Nanobody design against the thiamine biosynthesis protein ThiS

The nanobody covered a surface of ThiS made mostly of loops, with a short helical stretch and the end of a strand. Exposed leucine and isoleucine side chains lay there among polar and charged residues and accessible backbone groups.

Target sequence: MELIVNGKTRTVADDATITRLLEELQINPLRVAVQLNERIIKRELHESTLLQAGDTLEIITFMAGGSS

Starting nanobody (VHH): EVQLVESGGGLVQPGGSLRLSCAASGRNLGPYVMAWYRQAPGKGRELVAGITSSGSANYADSVKGRFTISRDNAKNTLYLQMNSLRPEDTAVYYCAAGSIRVGRITGEFTFVPHYWGQGTLVTVSS

Predicted starting complex, target first:
Amino acid sequence: MELIVNGKTRTVADDATITRLLEELQINPLRVAVQLNERIIKRELHESTLLQAGDTLEIITFMAGGSS
Amino acid sequence: EVQLVESGGGLVQPGGSLRLSCAASGRNLGPYVMAWYRQAPGKGRELVAGITSSGSANYADSVKGRFTISRDNAKNTLYLQMNSLRPEDTAVYYCAAGSIRVGRITGEFTFVPHYWGQGTLVTVSS
């Protein structure tokens, strides 16, 4: 299925969760916040939140380093 | 295979209490959202209560303050404590486990059931 992730179209496995998407993108789930369809989804819900074709995600990296 | 088995239903007087249990097998349901639904004769299933994997609960207005949903992830079991029962609570109660989805346009949270139990009958009658 096709999603919009940070403004770009991406193809992911059908029935993917937020957790699965972060794994496919090799993103550390502890370092990001996820906004799905303009809703912030708490990390504890990532494993139970299904993605659907045409969903819009913003993956927001924490600026823990700040120096880059 | 995943199985959900409800128990604890029965006949109870108005004002009485019952505790429903839903035992899950075949998979750890800890990551799932779980919910209780009910279906009165001739009506559709309606959401009674839901509980997230982290334990955040929500309730239908008709049962708020009377019913308490809980889960024990170590036992893979969902509960519904029903107090101050009324005749209109008479229904078959179903356990469900599933996921949430967020609407693309409205951002509305929707429960998507993957697994259902067979149901347990609750009759509230004097």

Every structure and outcome described here was computed rather than measured, so all statements about binding are predictions. Numbering runs sequentially along each chain and follows no antibody scheme. Changes were made only in the binder, and each candidate was built from and compared with the current lead, initially the starting design.

1. I100F+R101Q+F109D altered CDR3. Binder Ile100 had formed backbone hydrogen bonds with target Ser48 and Leu50 and rested against Thr49, while binder Arg101 met target Gln52 and binder Phe109 covered target Arg39 and Ile41. The candidate scored far below the starting design and could not be placed reliably on ThiS. A bulky ring beside the paired backbones or a carboxylate against Ile41 could each have been responsible.

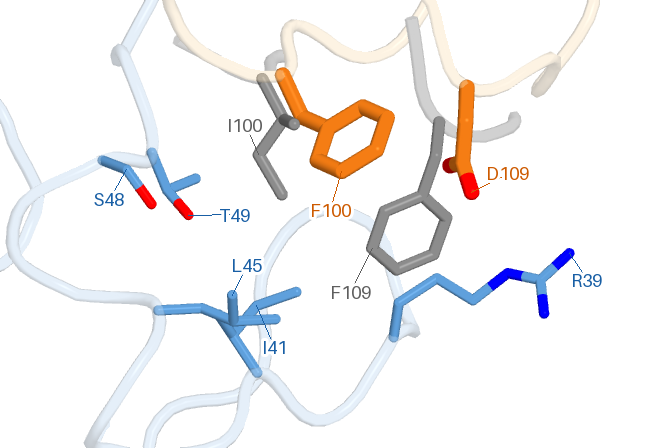
I100F and F109D on the earlier pose near target Arg39, Ile41 and Thr49, with old side chains gray, new ones orange and target residues blue. Dashes in these pictures mark polar contacts in a single prediction; only those that persist from model to model count as bonds in the text.

2. P31N+V33S changed CDR1, where Pro31 had grazed target Glu47 and Ser48, and Val33 had just reached the same serine. The calculation disfavored the pair and left the binding geometry uncertain. With so little direct contact at stake, the loss may have reflected a change in loop shape.

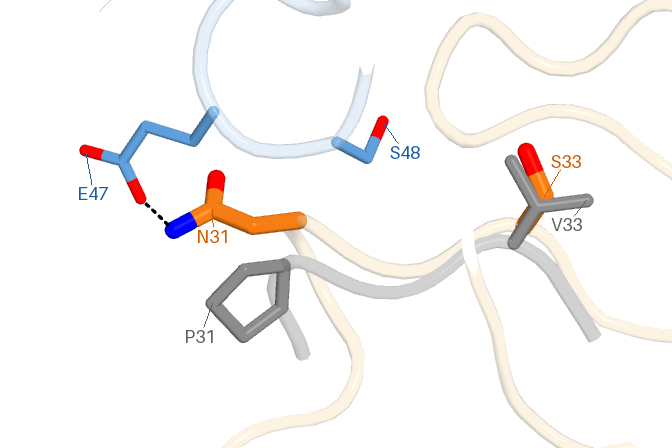
P31N and V33S beside target Glu47 and Ser48.

3. R101Y+R104N replaced two CDR3 arginines, the first lying against target Gln52 and the second against target Asn37, Gly54 and Asp55. This was predicted to be very harmful, and no dependable pose emerged. Asparagine lacks the reach and charge that probably suited arginine near Asp55, although either change could have contributed.

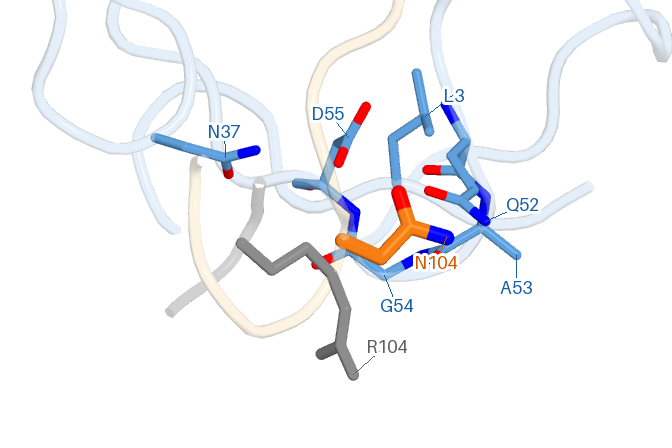
R104N laid onto the earlier pose near target Asn37, Gly54 and Asp55.

4. V102Q+F109Y made two CDR3 side chains more polar. Val102 had nestled against target Leu36 and Arg39, its backbone bonded to Asn37, and binder Phe109 had lain on target Arg39 and Ile41. The candidate was strongly disfavored, with no convincing arrangement of the complex. Polar groups are costly to bury without partners, which may have mattered on this largely aliphatic patch.

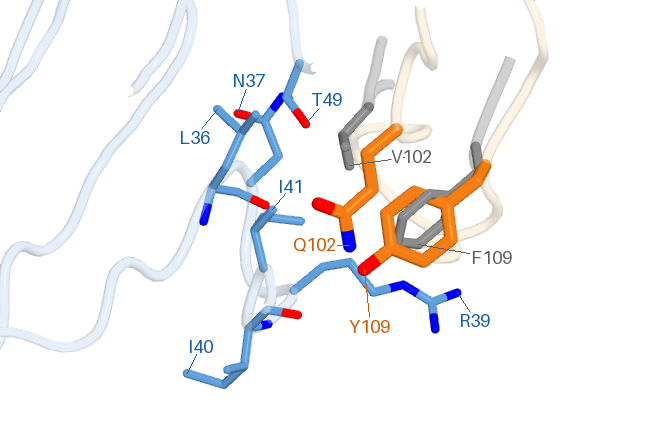
V102Q and F109Y on the earlier pose, with target Leu36, Asn37, Arg39 and Ile41.

5. G103L+F109S+H114W again replaced the CDR3 ring over target Arg39 and Ile41, along with Gly103 and His114, which had brushed target Asn37 and Leu50, respectively. It scored far below the starting design, which remained the current lead. Its position on ThiS was unresolved, but serine would offer little nonpolar surface, and losing glycine might have strained the loop.

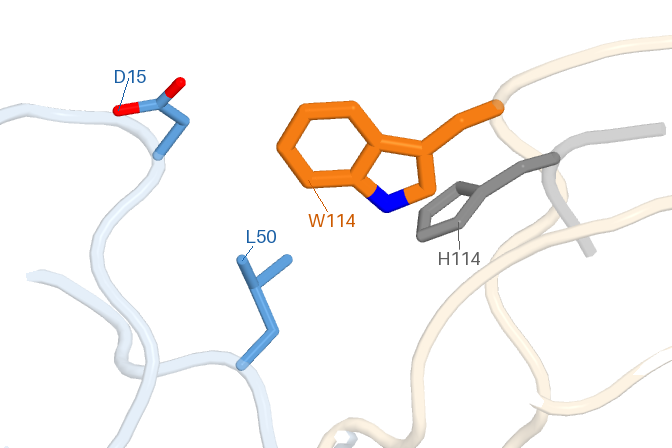
H114W beside target Asp15 and Leu50.

6. Y32I+S99F combined a CDR1 position that had no persistent contact with a CDR3 serine resting on target Leu50. The calculation favored it, and it became the current lead. Phe99 spanned target Thr17, Ser48 and Leu50, and binder Ile100 gained contact with target Leu45, although binder Ser53 lost its hydrogen bond to the backbone of target Glu44. The ring's broader coverage was the likeliest benefit, but an indirect effect of binder Ile32, still without steady contact, could not be excluded.

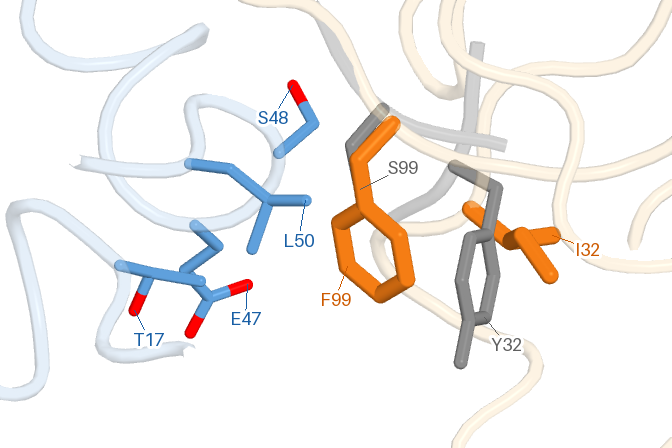
S99F and Y32I with target Thr17, Glu47, Ser48 and Leu50.

7. N28D+G30N+V33I changed three CDR1 residues, of which only Val33 had made even light contact, with target Ser48. The candidate scored above the current lead, and all three changes were carried forward. Ile33 settled against Ser48, binder Asp28 and Asn30 found no lasting partners, and binder Ile100 lost contact with target Leu45. The extra methyl group may have improved the fit, but these modest shifts did not fully explain the gain.

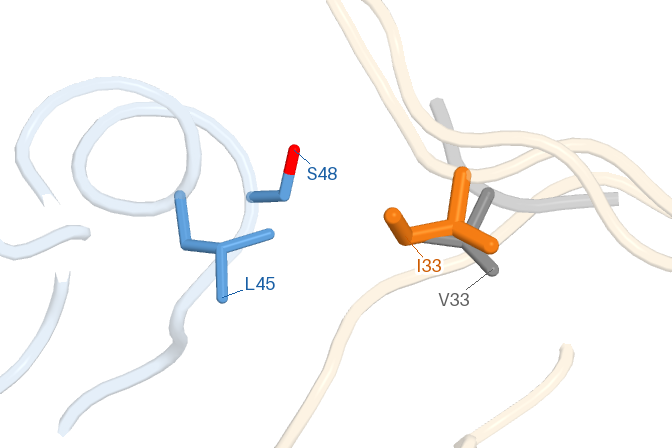
V33I near target Leu45 and Ser48.

8. P31S+R104L replaced the CDR1 proline, now against target Glu47, and the CDR3 arginine on target Asn37 and Gly54. The pair was predicted to be harmful and was dropped. Ser31 kept the Glu47 contact and added a backbone hydrogen bond to target Ser48, binder Gly103 bonded to target Asn37, and binder Leu104 lay on target Gln52, Gly54 and Asp55. A nonpolar side chain on this polar loop may have cost more than the new bonds supplied.

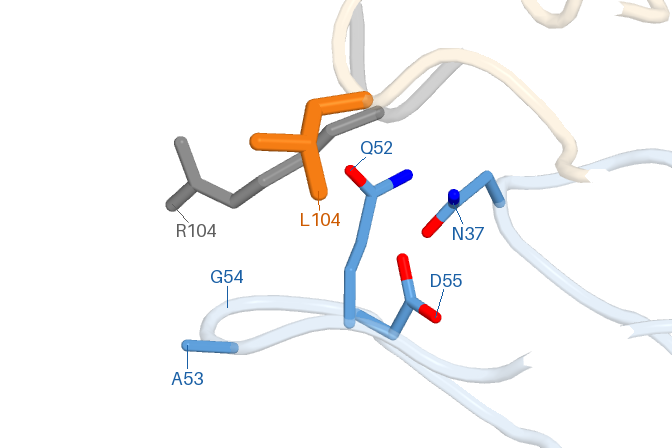
R104L among target Asn37, Gln52, Gly54 and Asp55.

9. T52A+R104Y+E108S replaced that same arginine, together with CDR2 Thr52 and CDR3 Glu108, which had skimmed target Leu45 and Arg39, respectively. It scored below the current lead. Tyr104 contacted target Gln52, Gly54 and Asp55 and hydrogen-bonded to the Ala53 backbone. Binder Ala52 had no steady contact, and Ser108 remained peripheral. Like leucine, tyrosine gave up both the positive charge and the packing on target Asn37, suggesting that one or both mattered.

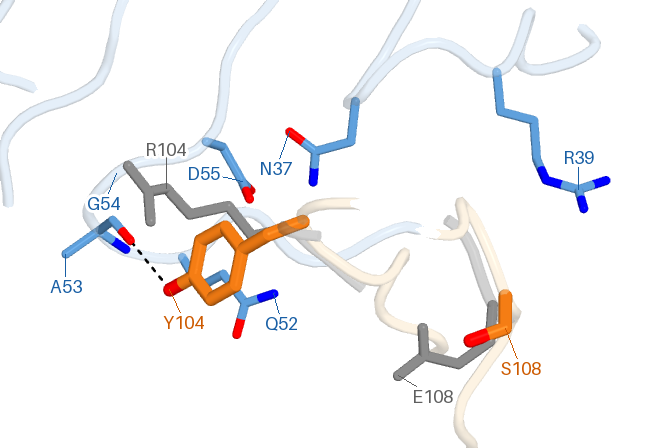
R104Y and E108S with target Asn37, Arg39, Gln52, Ala53 and Asp55.

10. R101D+G107Y changed CDR3 Arg101, then loosely touching target Leu50 and Gln52, and Gly107, whose backbone bonded to target Arg39. The calculation strongly disfavored the candidate and gave no trustworthy pose. Charge reversal or crowding by the ring were both plausible causes, and could not be separated.

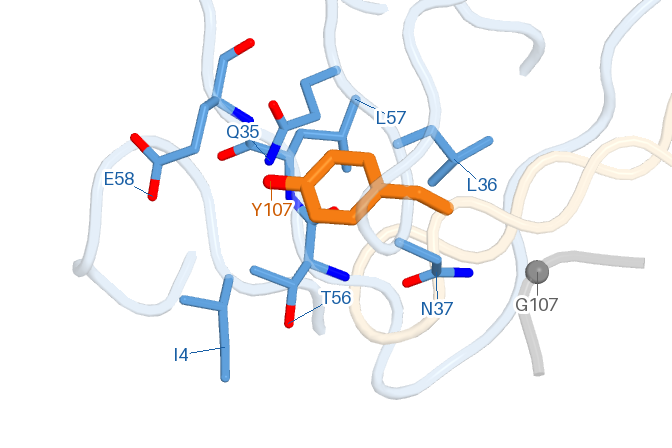
G107Y placed on the earlier pose near target Gln35, Leu36, Asn37 and Thr56.

11. G98I+F109M altered CDR3 at Gly98, which had no regular target partner, and at the ring covering target Arg39 and Ile41. The combination was predicted to be helpful and became the current lead. Met109 retained only Arg39, and binder Ile98 made no steady contact. In CDR1, Asn30 now lay against target Glu47 and bonded through its backbone to Ser48, while binder Ile33 left that serine and binder Arg27 approached the like-charged target Arg20. The benefit may therefore have come indirectly, through repositioned loops.

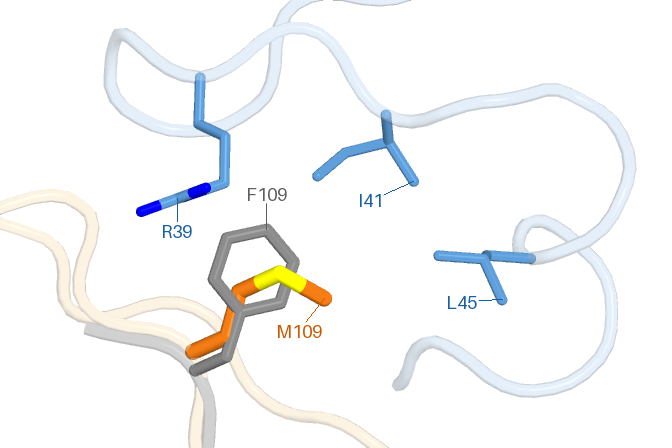
F109M beside target Arg39, Ile41 and Leu45.

12. F99G+M109F removed the ring spanning target Thr17, Ser48 and Leu50 and returned the methionine on target Arg39 to phenylalanine. The result scored far below the current lead. Phe109 regained target Ile41, but Gly99 scarcely reached the surface. Binder Asn30 lost both contacts and Ile100 lost target Thr49, despite new contacts from binder Ile32 and Arg101. Since Phe109 had served in earlier leads, the missing ring at 99 was the likelier cause.

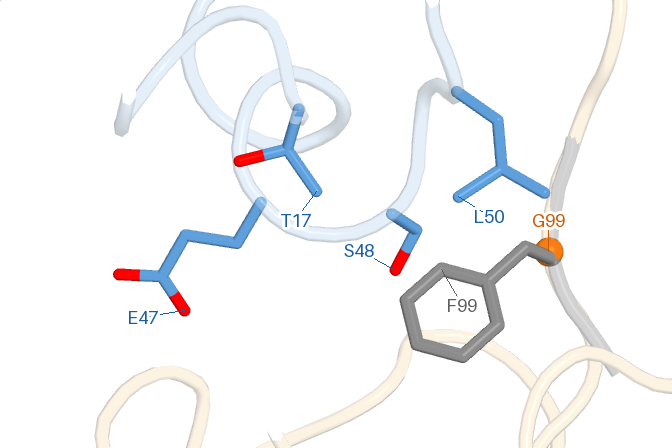
F99G with target Thr17, Glu47, Ser48 and Leu50.

13. F99L+Y115F exchanged the same ring for leucine and removed the hydroxyl from CDR3 Tyr115, which had grazed target Asp15. This candidate was disfavored. Leu99 held target Ser48 and Leu50 but missed Thr17, while Phe115 met target Asp15 and Leu50. Binder Asp28 gained contacts with target Thr17 and Thr19 but came close to the negatively charged Glu47. Leucine probably replaced only part of the ring's packing, and repulsion may have added to the cost.

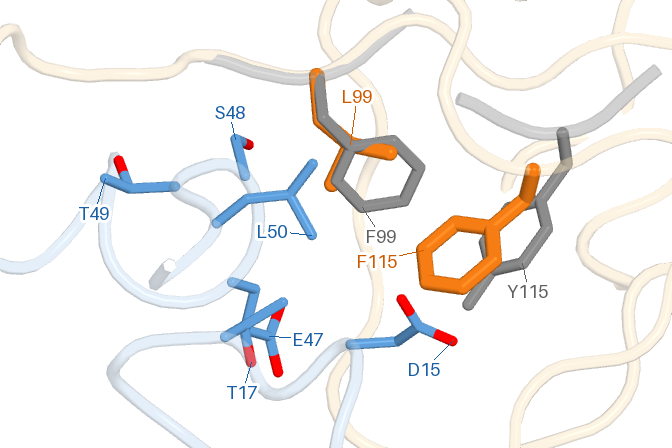
F99L and Y115F near target Asp15, Thr17, Ser48 and Leu50.

14. R27E+F99E+I100S changed the CDR1 arginine near target Arg20 and two CDR3 residues. Phe99 had covered target Thr17, Ser48 and Leu50, and Ile100 had touched target Leu45 and Thr49 while pairing with the target backbone. The changes were predicted to be very harmful, and the complex had no well-defined pose. Any relief of charge repulsion was probably overwhelmed by losing two adjacent hydrophobic side chains.

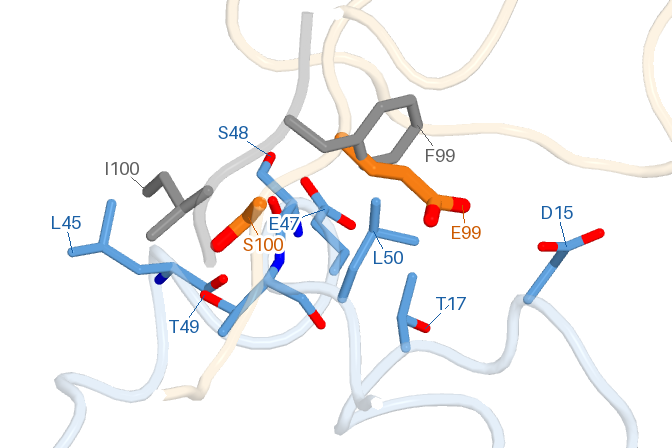
I100S and F99E on the earlier pose beside target Thr17, Leu45, Thr49 and Leu50.

15. I32L+M109L made conservative exchanges at CDR1 Ile32, in glancing contact with target Leu45 and Ser48, and at Met109 on target Arg39. The calculation disfavored them strongly. Leu109 kept its partner, binder Leu32 pressed on target Ser48 and binder Pro31 on target Glu47, but binder Asn30 lost its hold on both. Moving a side-chain branch may have been enough to shift CDR1.

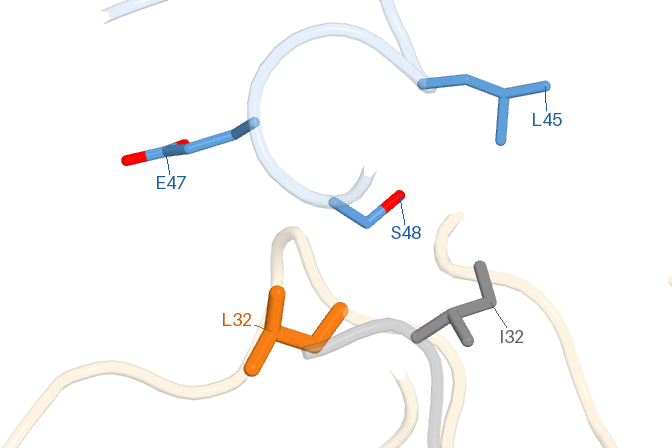
I32L near target Leu45, Glu47 and Ser48.

16. I32M+G107Q replaced the same isoleucine and the CDR3 glycine bonded to target Arg39. It scored far below the current lead. Gln107 preserved that backbone bond and reached target Glu38, and binder Met32 lay on target Ser48. Despite other added contacts, binder Pro31 again took over target Glu47 as binder Asn30 disengaged. The recurrence suggested that β-branched Ile32 helped position CDR1, though neither candidate changed it alone.

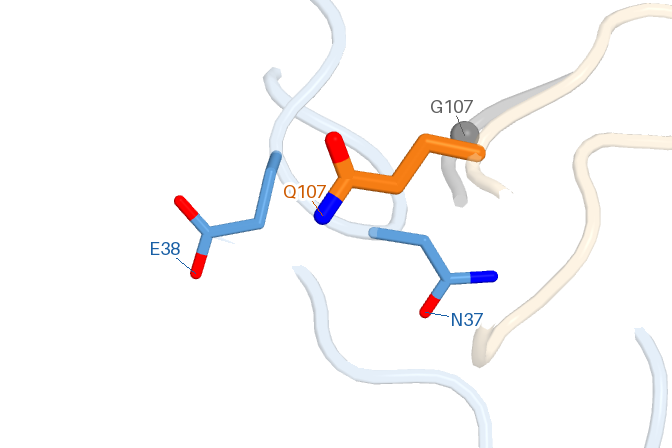
G107Q beside target Asn37 and Glu38.

17. N30G+F99G+M109L altered the asparagine on target Glu47 and Ser48, the ring over target Thr17, Ser48 and Leu50, and the methionine on target Arg39. The predicted harm was large. Gly30 lost steady contact and Gly99 kept little, while Leu109 stayed on Arg39. Binder Ile100 lost target Thr49, and binder His114 its hydrogen bond to target Asp15. A new salt bridge from binder Arg27 to target Glu47 apparently could not offset so much lost packing.

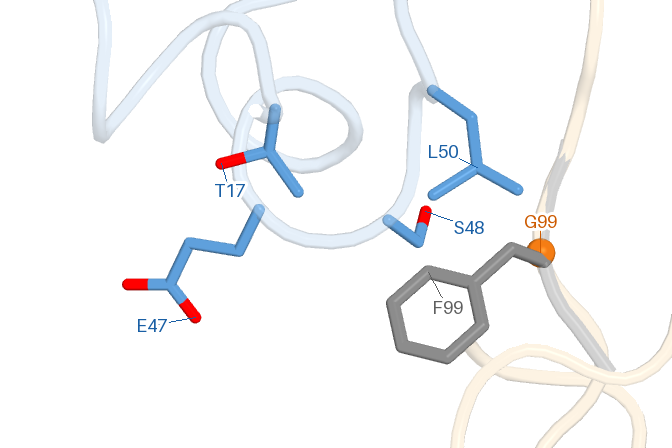
F99G opposite target Thr17, Glu47, Ser48 and Leu50.

18. L29F+N58K+E108R changed one residue in each CDR, none in sustained contact with ThiS. The candidate scored above the current lead and replaced it. Arg108 only brushed target Arg39, and binder Phe29 and Lys58 had no steady partners, so the contacts did not explain the improvement. Loop support or added positive charge against an acidic target might have contributed.

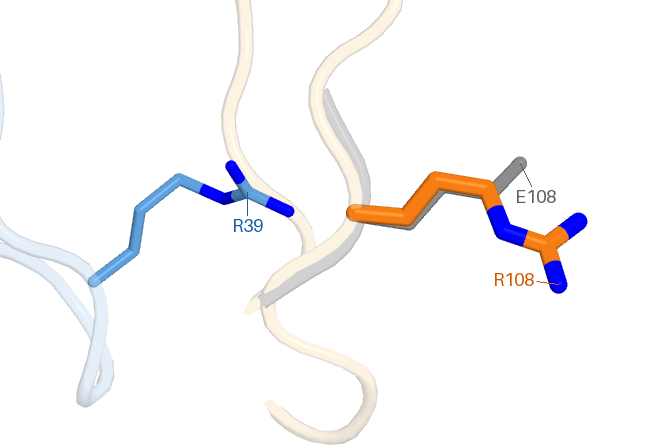
E108R near target Arg39.

19. R101L+G107H replaced the CDR3 arginine on target Gln52 and the glycine bonded to target Arg39. The pair was predicted to be harmless but no real improvement, so the current lead stayed. Leu101 touched target Leu50 and Gln52, His107 traded the backbone bond for packing on target Asn37 and Glu38, and binder Ile100 added contact with target Ser48. Gains and losses seemingly balanced, and neither original residue appeared indispensable.

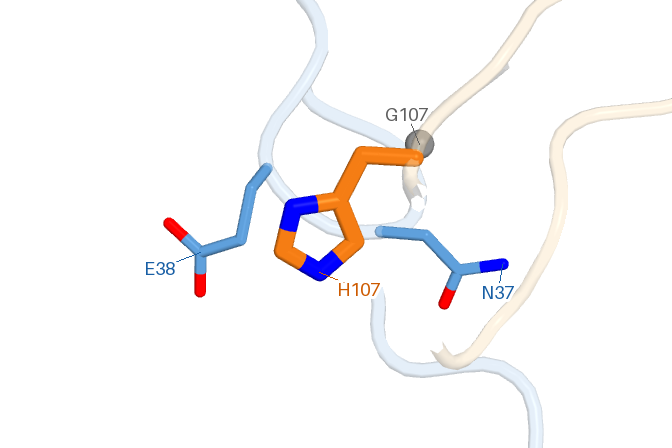
G107H beside target Asn37 and Glu38.

The best design was candidate 18, which scored far above the start and had a confidently predicted interface. It carried N28D+L29F+G30N+Y32I+V33I+N58K+G98I+S99F+E108R+F109M.

Final sequence: EVQLVESGGGLVQPGGSLRLSCAASGRDFNPIIMAWYRQAPGKGRELVAGITSSGSAKYADSVKGRFTISRDNAKNTLYLQMNSLRPEDTAVYYCAAIFIRVGRITGRMTFVPHYWGQGTLVTVSS

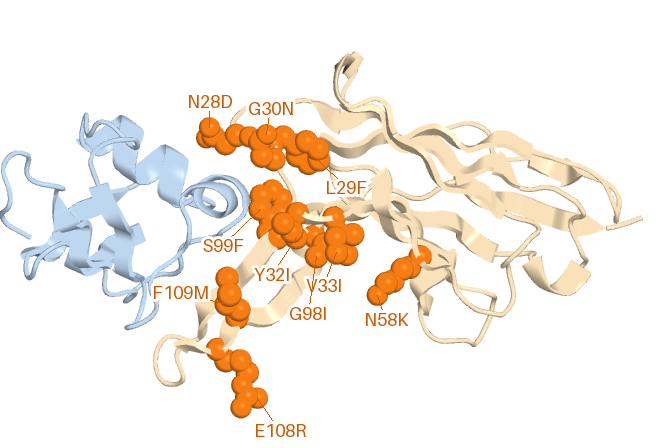
The final complex, with ThiS pale blue, the nanobody pale orange and side chains that differ from the start as orange spheres.

The predictions favored a binder with a hydrophobic CDR3 center: an aromatic ring at 99 over target Ser48 and Leu50, and Ile100 against target Leu45 and Thr49, its backbone paired with Ser48 and Leu50. Around target Leu36 and Arg39, the leads kept nonpolar side chains, valine at 102 and methionine or phenylalanine at 109. The polar site at target Asn37, Gly54 and Asp55 appeared to prefer arginine at 104. In CDR1, the favored arrangement put Asn30 on target Glu47 and Ser48, probably supported by binder Ile32. At the rim, binder Arg27 and Asp28 formed salt bridges with target Glu23 and Arg20, respectively, each also near a like charge, and binder His114 bonded to target Asp15.

Binder positions 101 and 107 tolerated leucine and histidine together. Disfavored candidates shrank Phe99, put polar residues at 99, 100, 102 or 109, or replaced Ile32 or Arg104, sometimes while gaining hydrogen bonds. Because changes always came in groups, these position-by-position preferences remain inferences.